Edits to a minibinder against a Caulobacteraceae glutathione S-transferase

Target, glutathione S-transferase (possibly one domain): MTAPRLTFYYTPTTCSLASHVALEESGLAFEASRIRLHDPESVEIWRRTNPTGGVPALMSDERLLTENVAILNYVAHLAPDAGLLPDDAFEQAKALSLTAWFASTVHITGRMARAPFRFTSDRAAHEPLTLEGRRRFEANLRRVDGLLAGRDWLVGDRLSVADAYALVFYAWGVVGDYPMAELSHYSALARRMAERPGVQRAMAREKTPPFPS

Starting binder, 66 residues: FLHLGAYATSEEDAFQLLKEFARKYIEEGNYEELRKLLTYIHYFLSDFYEKDEFIQEAARRQGFNF

The target site combines a helical surface, where Phe117, Trp172 and Val175 lie among charged residues such as Arg114 and Arg123, with a loop-rich region containing Thr13, Arg34, Arg36 and His38. Every structure and verdict here is computed by a model, not measured in an assay. Each variant edits the parent, meaning the best binder so far.

1. Binder Ala6 (helix 1) touches target Glu127, and Tyr40 (helix 3) rests against target Arg114 and Val175. What does p.Ala6Val + p.Tyr40Phe do? Prediction: The pair is computed to be unfavorable. Both positions keep their partners, and binder Gly5 gains a backbone hydrogen bond to target His126, so the contacts do not explain the decline.

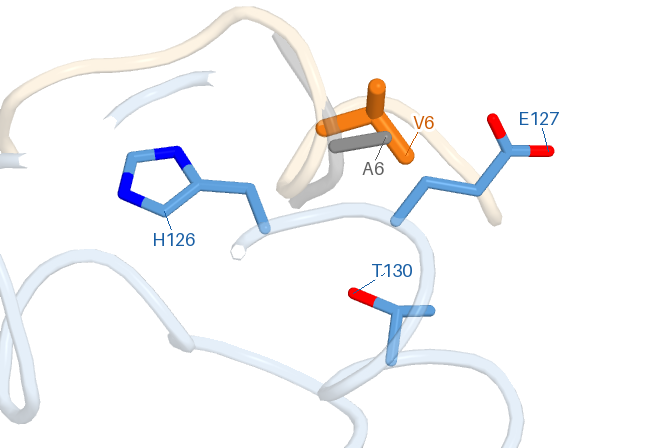
The p.Ala6Val edit, old side chain gray and new orange, with target His126, Glu127 and Thr130 in blue. Throughout, dashed lines are the polar contacts of just the one model drawn; the discussion ignores those that don't recur across predictions.

2. Binder Tyr43 (helix 3) hydrogen-bonds through its backbone to target Thr13 and contacts Thr13, Ala171, Val175, Thr208 and Pro209. How does p.Tyr43His fare? Prediction: It is predicted to be harmless, and the parent stays. Histidine keeps the backbone bond and trades target Thr208 and Pro209 for Trp172, suggesting that a smaller ring suffices.

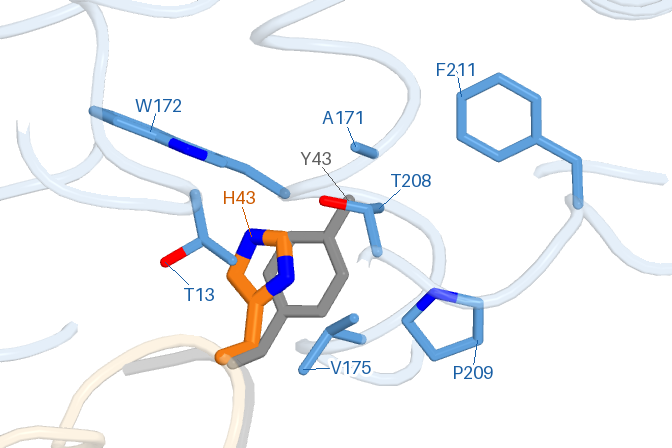
The p.Tyr43His edit with target Thr13, Trp172 and Val175.

3. Binder Thr9 (loop) leans on target Arg123, while Thr39 (helix 3) grazes target Val175. What follows from p.Thr9Asp + p.Thr39Ile? Prediction: The computed effect is neutral, so neither is kept. Asp9 forms a salt bridge with Arg123 and Ile39 settles against Val175, gains perhaps offset by binder Tyr7 losing its backbone bond to Arg123.

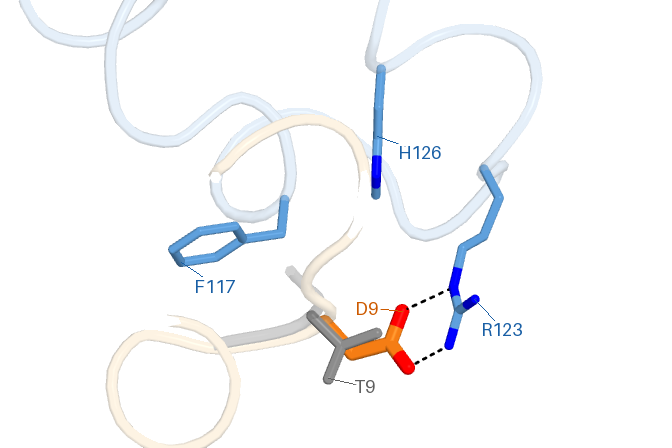
The p.Thr9Asp edit with target Phe117, Arg123 and His126.

4. Binder Tyr43 lies among target Thr13, Ala171, Val175, Thr208 and Pro209. What about p.Tyr43Leu? Prediction: This edit is predicted to be harmful. The backbone bond survives, but contact with Ala171 and Pro209 goes. Since histidine is tolerated, a flat ring may fit better than a branched chain.

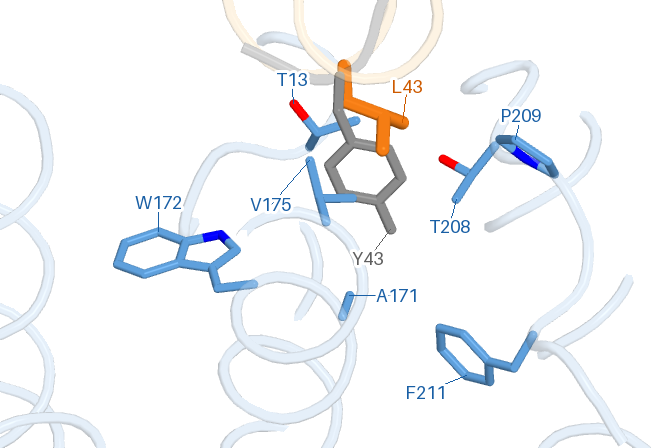
The p.Tyr43Leu edit with target Thr13, Ala171 and Pro209.

5. Binder Ser46 (helix 4) hydrogen-bonds to target Arg34. What does p.Ser46Ala do? Prediction: It is computed to be harmless, leaving the parent in place. Alanine lacks the hydroxyl and only brushes Arg34, so that bond appears dispensable.

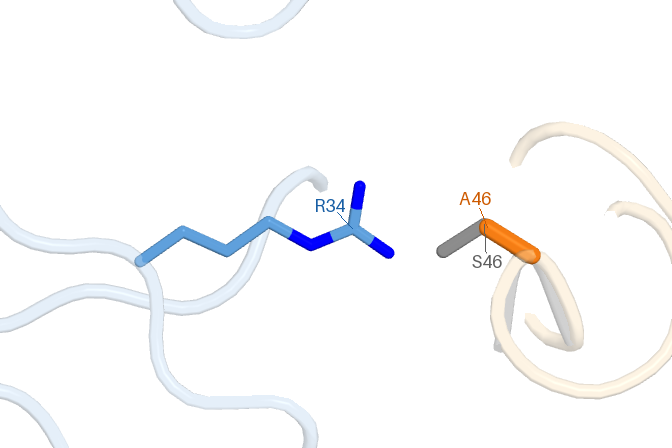
The p.Ser46Ala edit with target Arg34.

6. Binder Gly5 (helix 1) skims target Arg114, Pro116, His126 and Thr130, and Ser10 (loop) skims target Phe117. How does p.Gly5Ala + p.Ser10Phe fare? Prediction: Together they are predicted to be harmful. The binder cannot be placed reliably, so its new contacts are unknown. Added bulk may crowd the interface, but neither edit can be singled out.

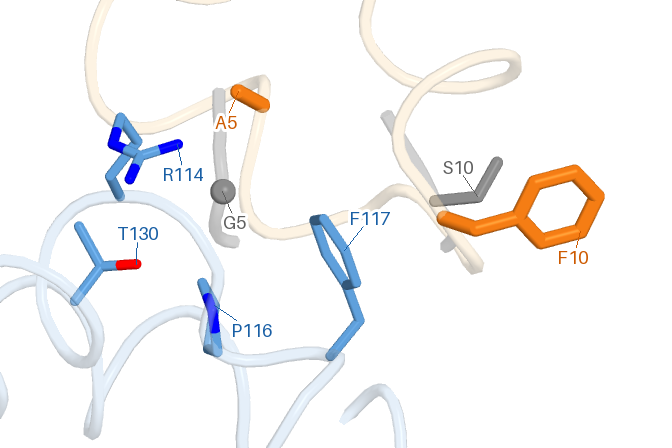
The p.Gly5Ala + p.Ser10Phe edits with target Arg114, Pro116, Phe117 and Thr130.

7. Binder Tyr40 contacts target Arg114 and Val175, and Ser46 bonds to target Arg34. What comes of p.Tyr40Glu + p.Ser46Thr? Prediction: The computed result is unfavorable, with no trustworthy arrangement of the complex. Replacing a ring with a charge beside nonpolar Val175 could be costly, though the two edits' effects cannot be separated.

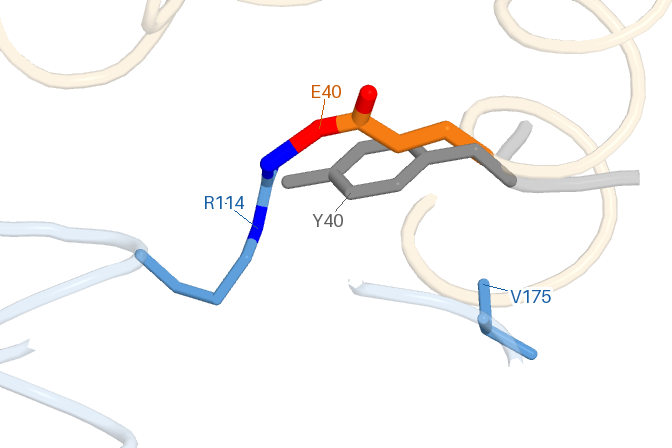
The p.Tyr40Glu edit with target Arg114 and Val175.

8. Binder Lys51 (helix 4) makes a salt bridge with target Asp39. What is the effect of p.Lys51His? Prediction: Little change is predicted, and the parent stands. His51 has no lasting target contact, which suggests the bridge contributes little.

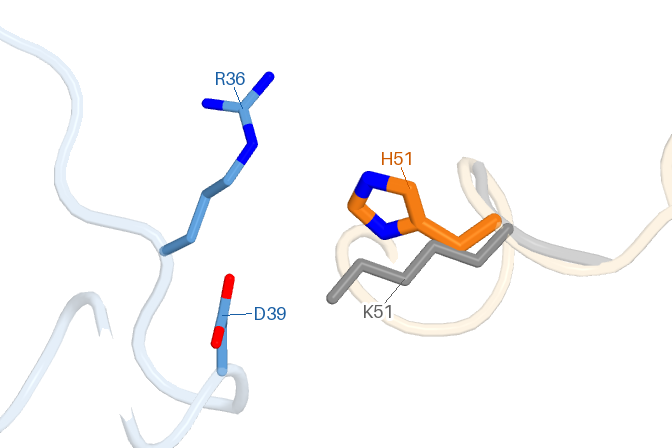
The p.Lys51His edit with target Arg36 and Asp39.

9. Binder Asp47 (helix 4) forms a salt bridge with target Arg34, touches Arg36 and His38, and hydrogen-bonds to the Leu37 and His38 backbone. What does p.Asp47Glu do? Prediction: It is computed to be favorable and becomes the parent. Glu47 keeps the backbone bonds and adds packing against Leu37, but gives up the bridge. Elsewhere, binder Leu2, His42 and Lys51 lose interactions with target Gly176, Lys207 and Asp39, respectively. The longer side chain may reach this loop more comfortably.

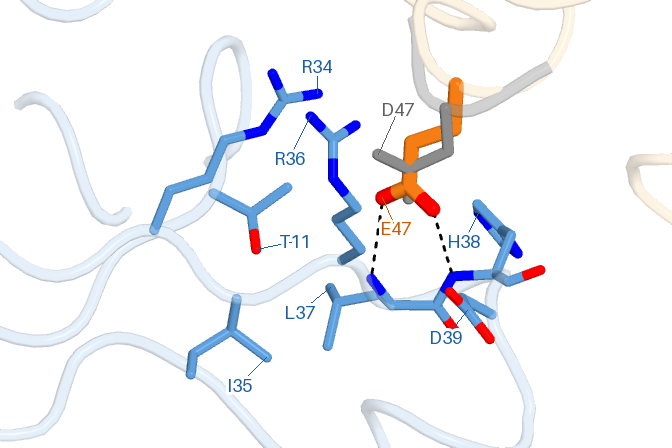
The p.Asp47Glu edit with target Arg34, Arg36, Leu37 and His38.

10. Binder Phe44 (helix 3) nestles against target Arg114, Trp172 and Val175. How does p.Phe44Gln fare? Prediction: It is predicted to be very harmful. Gln44 hydrogen-bonds to Arg114 but leaves Trp172 and Val175, and binder Ala8, Thr39 and Tyr40 also lose contacts. A polar bond apparently cannot replace the ring's hydrophobic packing.

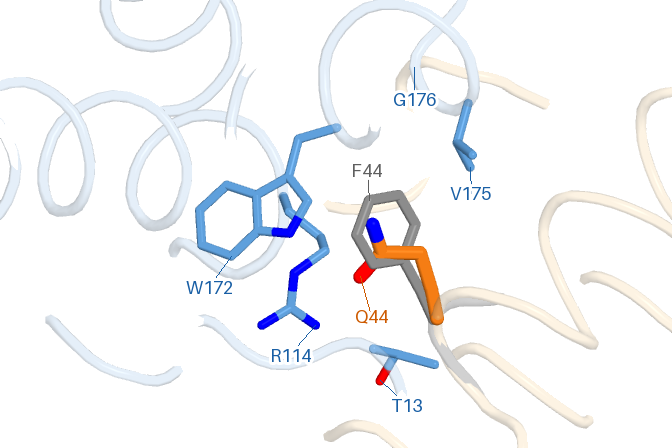
The p.Phe44Gln edit with target Arg114, Trp172 and Val175.

11. With binder Phe44 against that same target trio, what does p.Phe44Tyr do? Prediction: The computed effect is strongly unfavorable. Tyr44 retains target Arg114 and Val175 but loses Trp172, and a new salt bridge from binder Glu11 to Arg114 does not compensate. The hydroxyl is probably too bulky or polar for this spot.

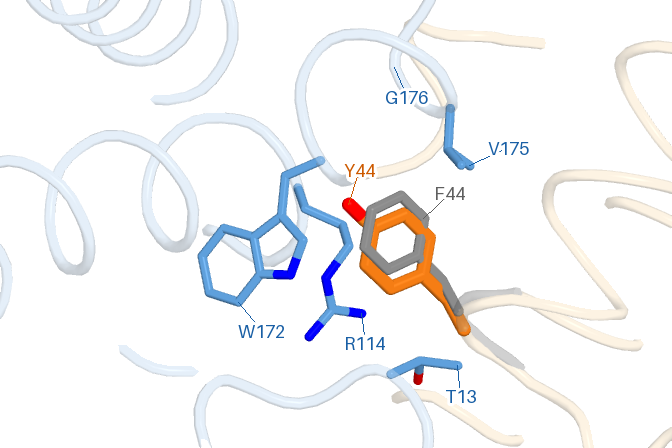
The p.Phe44Tyr edit with target Arg114, Trp172 and Val175.

12. Binder Tyr43 now contacts target Thr13, Trp172, Val175 and Thr208, while Ser46 only grazes target Arg34. What follows from p.Tyr43His + p.Ser46Ile? Prediction: The pair is predicted to be helpful, and both carry forward. His43 keeps its backbone bond to Thr13 and adds a hydrogen bond to that residue's backbone, while Ile46 lightly meets target Pro12, Thr13 and Arg34. The extra bond may help, but histidine alone is neutral in an earlier parent, so the credit belongs to the combination.

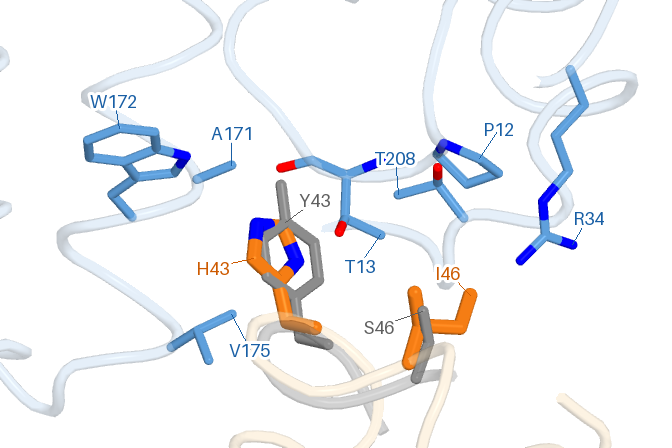
The p.Tyr43His + p.Ser46Ile edits with target Pro12, Thr13, Arg34 and Val175.

13. Binder Glu47 touches target Arg36, Leu37 and His38, bonding to the backbone of the latter two. What does p.Glu47Asp do? Prediction: It is computed to be unfavorable. Asp47 keeps those bonds and forms salt bridges with target Arg34 and Arg36, but loses the Leu37 packing. In this parent, fit may outweigh charge pairing.

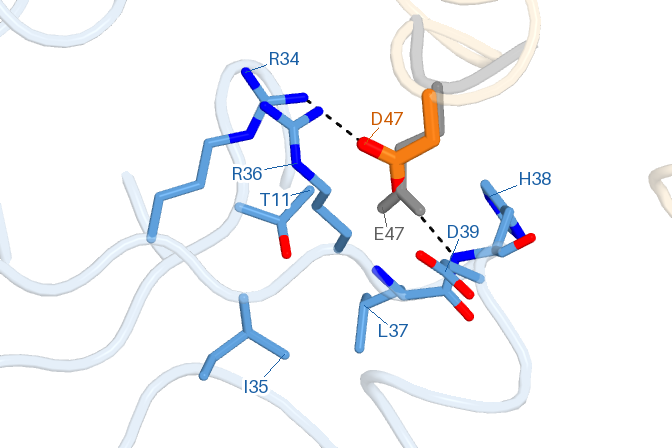
The p.Glu47Asp edit with target Arg34, Arg36, Leu37 and His38.

14. Binder Ala14 (helix 2) has no consistent contact with the target. How does p.Ala14Leu fare? Prediction: Predicted to be helpful, it joins the parent. Leu14 just reaches target Arg114, while binder Ala6 gains contact with target His126 and binder Leu2 loses target Arg134. These small shifts offer no clear explanation, though leucine might steady the binder's fold.

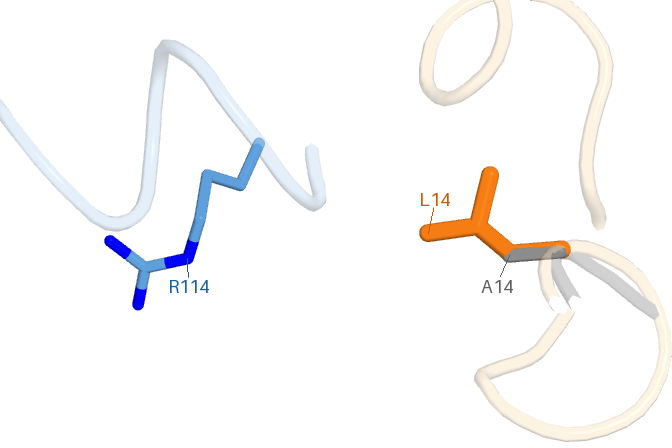
The p.Ala14Leu edit with target Arg114.

15. Binder Thr9 now sits at the fringe of target Phe117 and Arg123. What about p.Thr9Arg? Prediction: It is computed to be neutral and is not kept. Arg9 lies against Arg123, where added packing may balance repulsion between like charges.

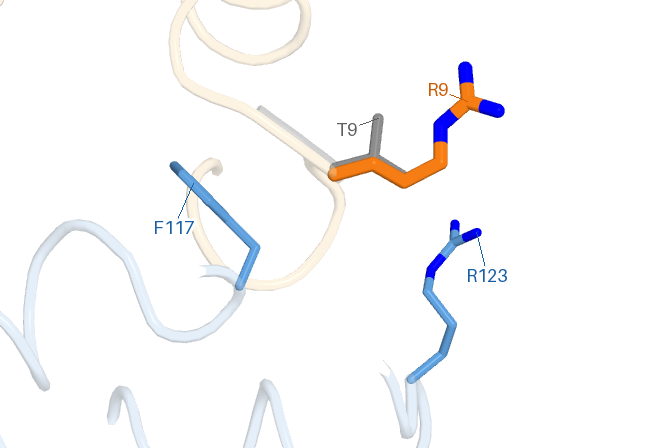
The p.Thr9Arg edit with target Phe117 and Arg123.

16. Binder Tyr40 spans target Arg114 and Val175. What comes of p.Tyr40Val? Prediction: The edit is predicted to be severely harmful. Val40 contacts only Val175, and binder Lys36 loses its salt bridge with target Asp177. Valine is probably too short to cover the surface that the ring does.

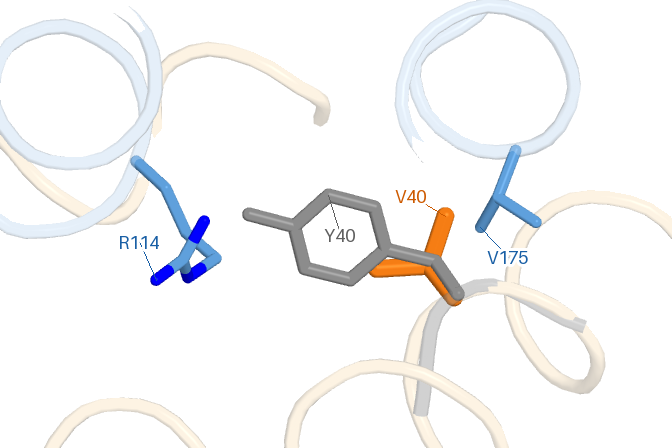
The p.Tyr40Val edit with target Arg114 and Val175.

17. Binder Glu50 (helix 4) forms salt bridges with target Arg34 and Arg36. What does p.Glu50Gln do? Prediction: It is computed to be unfavorable. Glutamine, similar in size, still hydrogen-bonds to both arginines, so the missing negative charge is the likely cause.

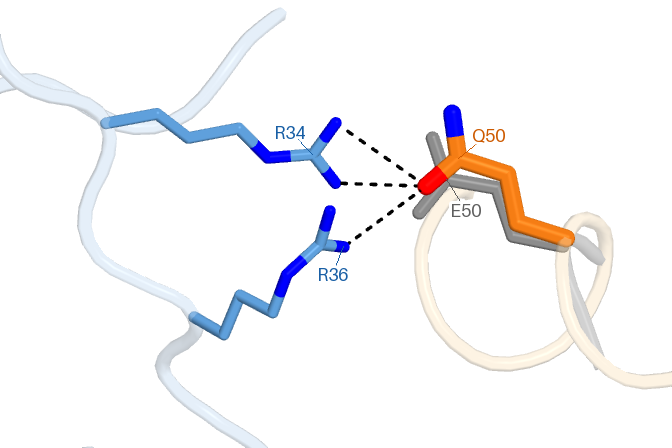
The p.Glu50Gln edit with target Arg34 and Arg36.

18. Binder Glu47 still contacts target Arg36, Leu37 and His38. How does p.Glu47Asp fare in the parent carrying Leu14? Prediction: Here it is predicted to be harmless, and Glu47 stays. Asp47 again trades Leu37 packing for bridges to target Arg34 and Arg36. Glutamate's advantage seems to depend on context, in a way the contacts leave unexplained.

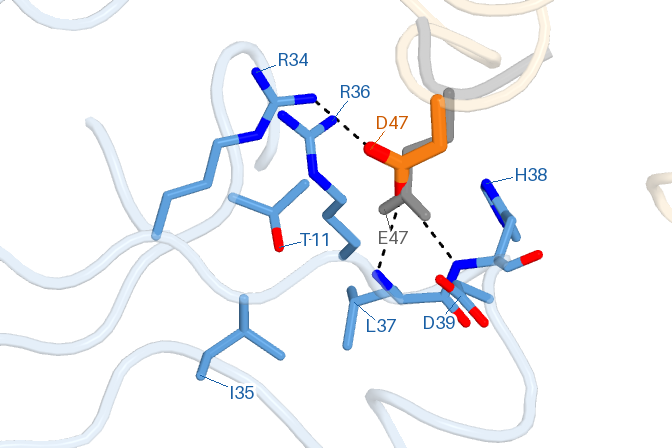
The p.Glu47Asp edit with target Arg34, Arg36, Leu37 and His38.

The best design is variant 14, carrying p.Ala14Leu + p.Tyr43His + p.Ser46Ile + p.Asp47Glu. It is computed to be far more favorable than the start, with a confidently modelled interface.

Final binder: FLHLGAYATSEEDLFQLLKEFARKYIEEGNYEELRKLLTYIHHFLIEFYEKDEFIQEAARRQGFNF

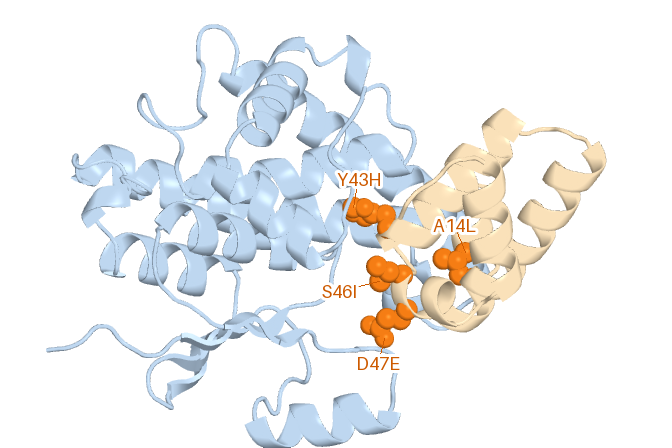
The final complex, target pale blue and binder pale orange, with side chains that differ from the start as orange spheres.

The predictions favor aromatic side chains on binder helix 3: Phe44 against target Arg114, Trp172 and Val175, and Tyr40 across Arg114 and Val175. They also favor a ring at binder position 43, best as histidine paired with Ile46, and leucine over alanine at 14. On helix 4 they favor acids, with Glu50 facing target Arg34 and Arg36, and position 47 bonding to the target's Leu37 and His38 backbone, where glutamate matches or beats aspartate. Binder positions 9 and 51 appear more forgiving.

The predictions argue most strongly against glutamine or tyrosine at binder position 44 and valine at 40, and also against leucine at 43 or removing the charge at 50. An extra salt bridge or hydrogen bond does not ensure better predicted binding, especially when packing is lost in exchange.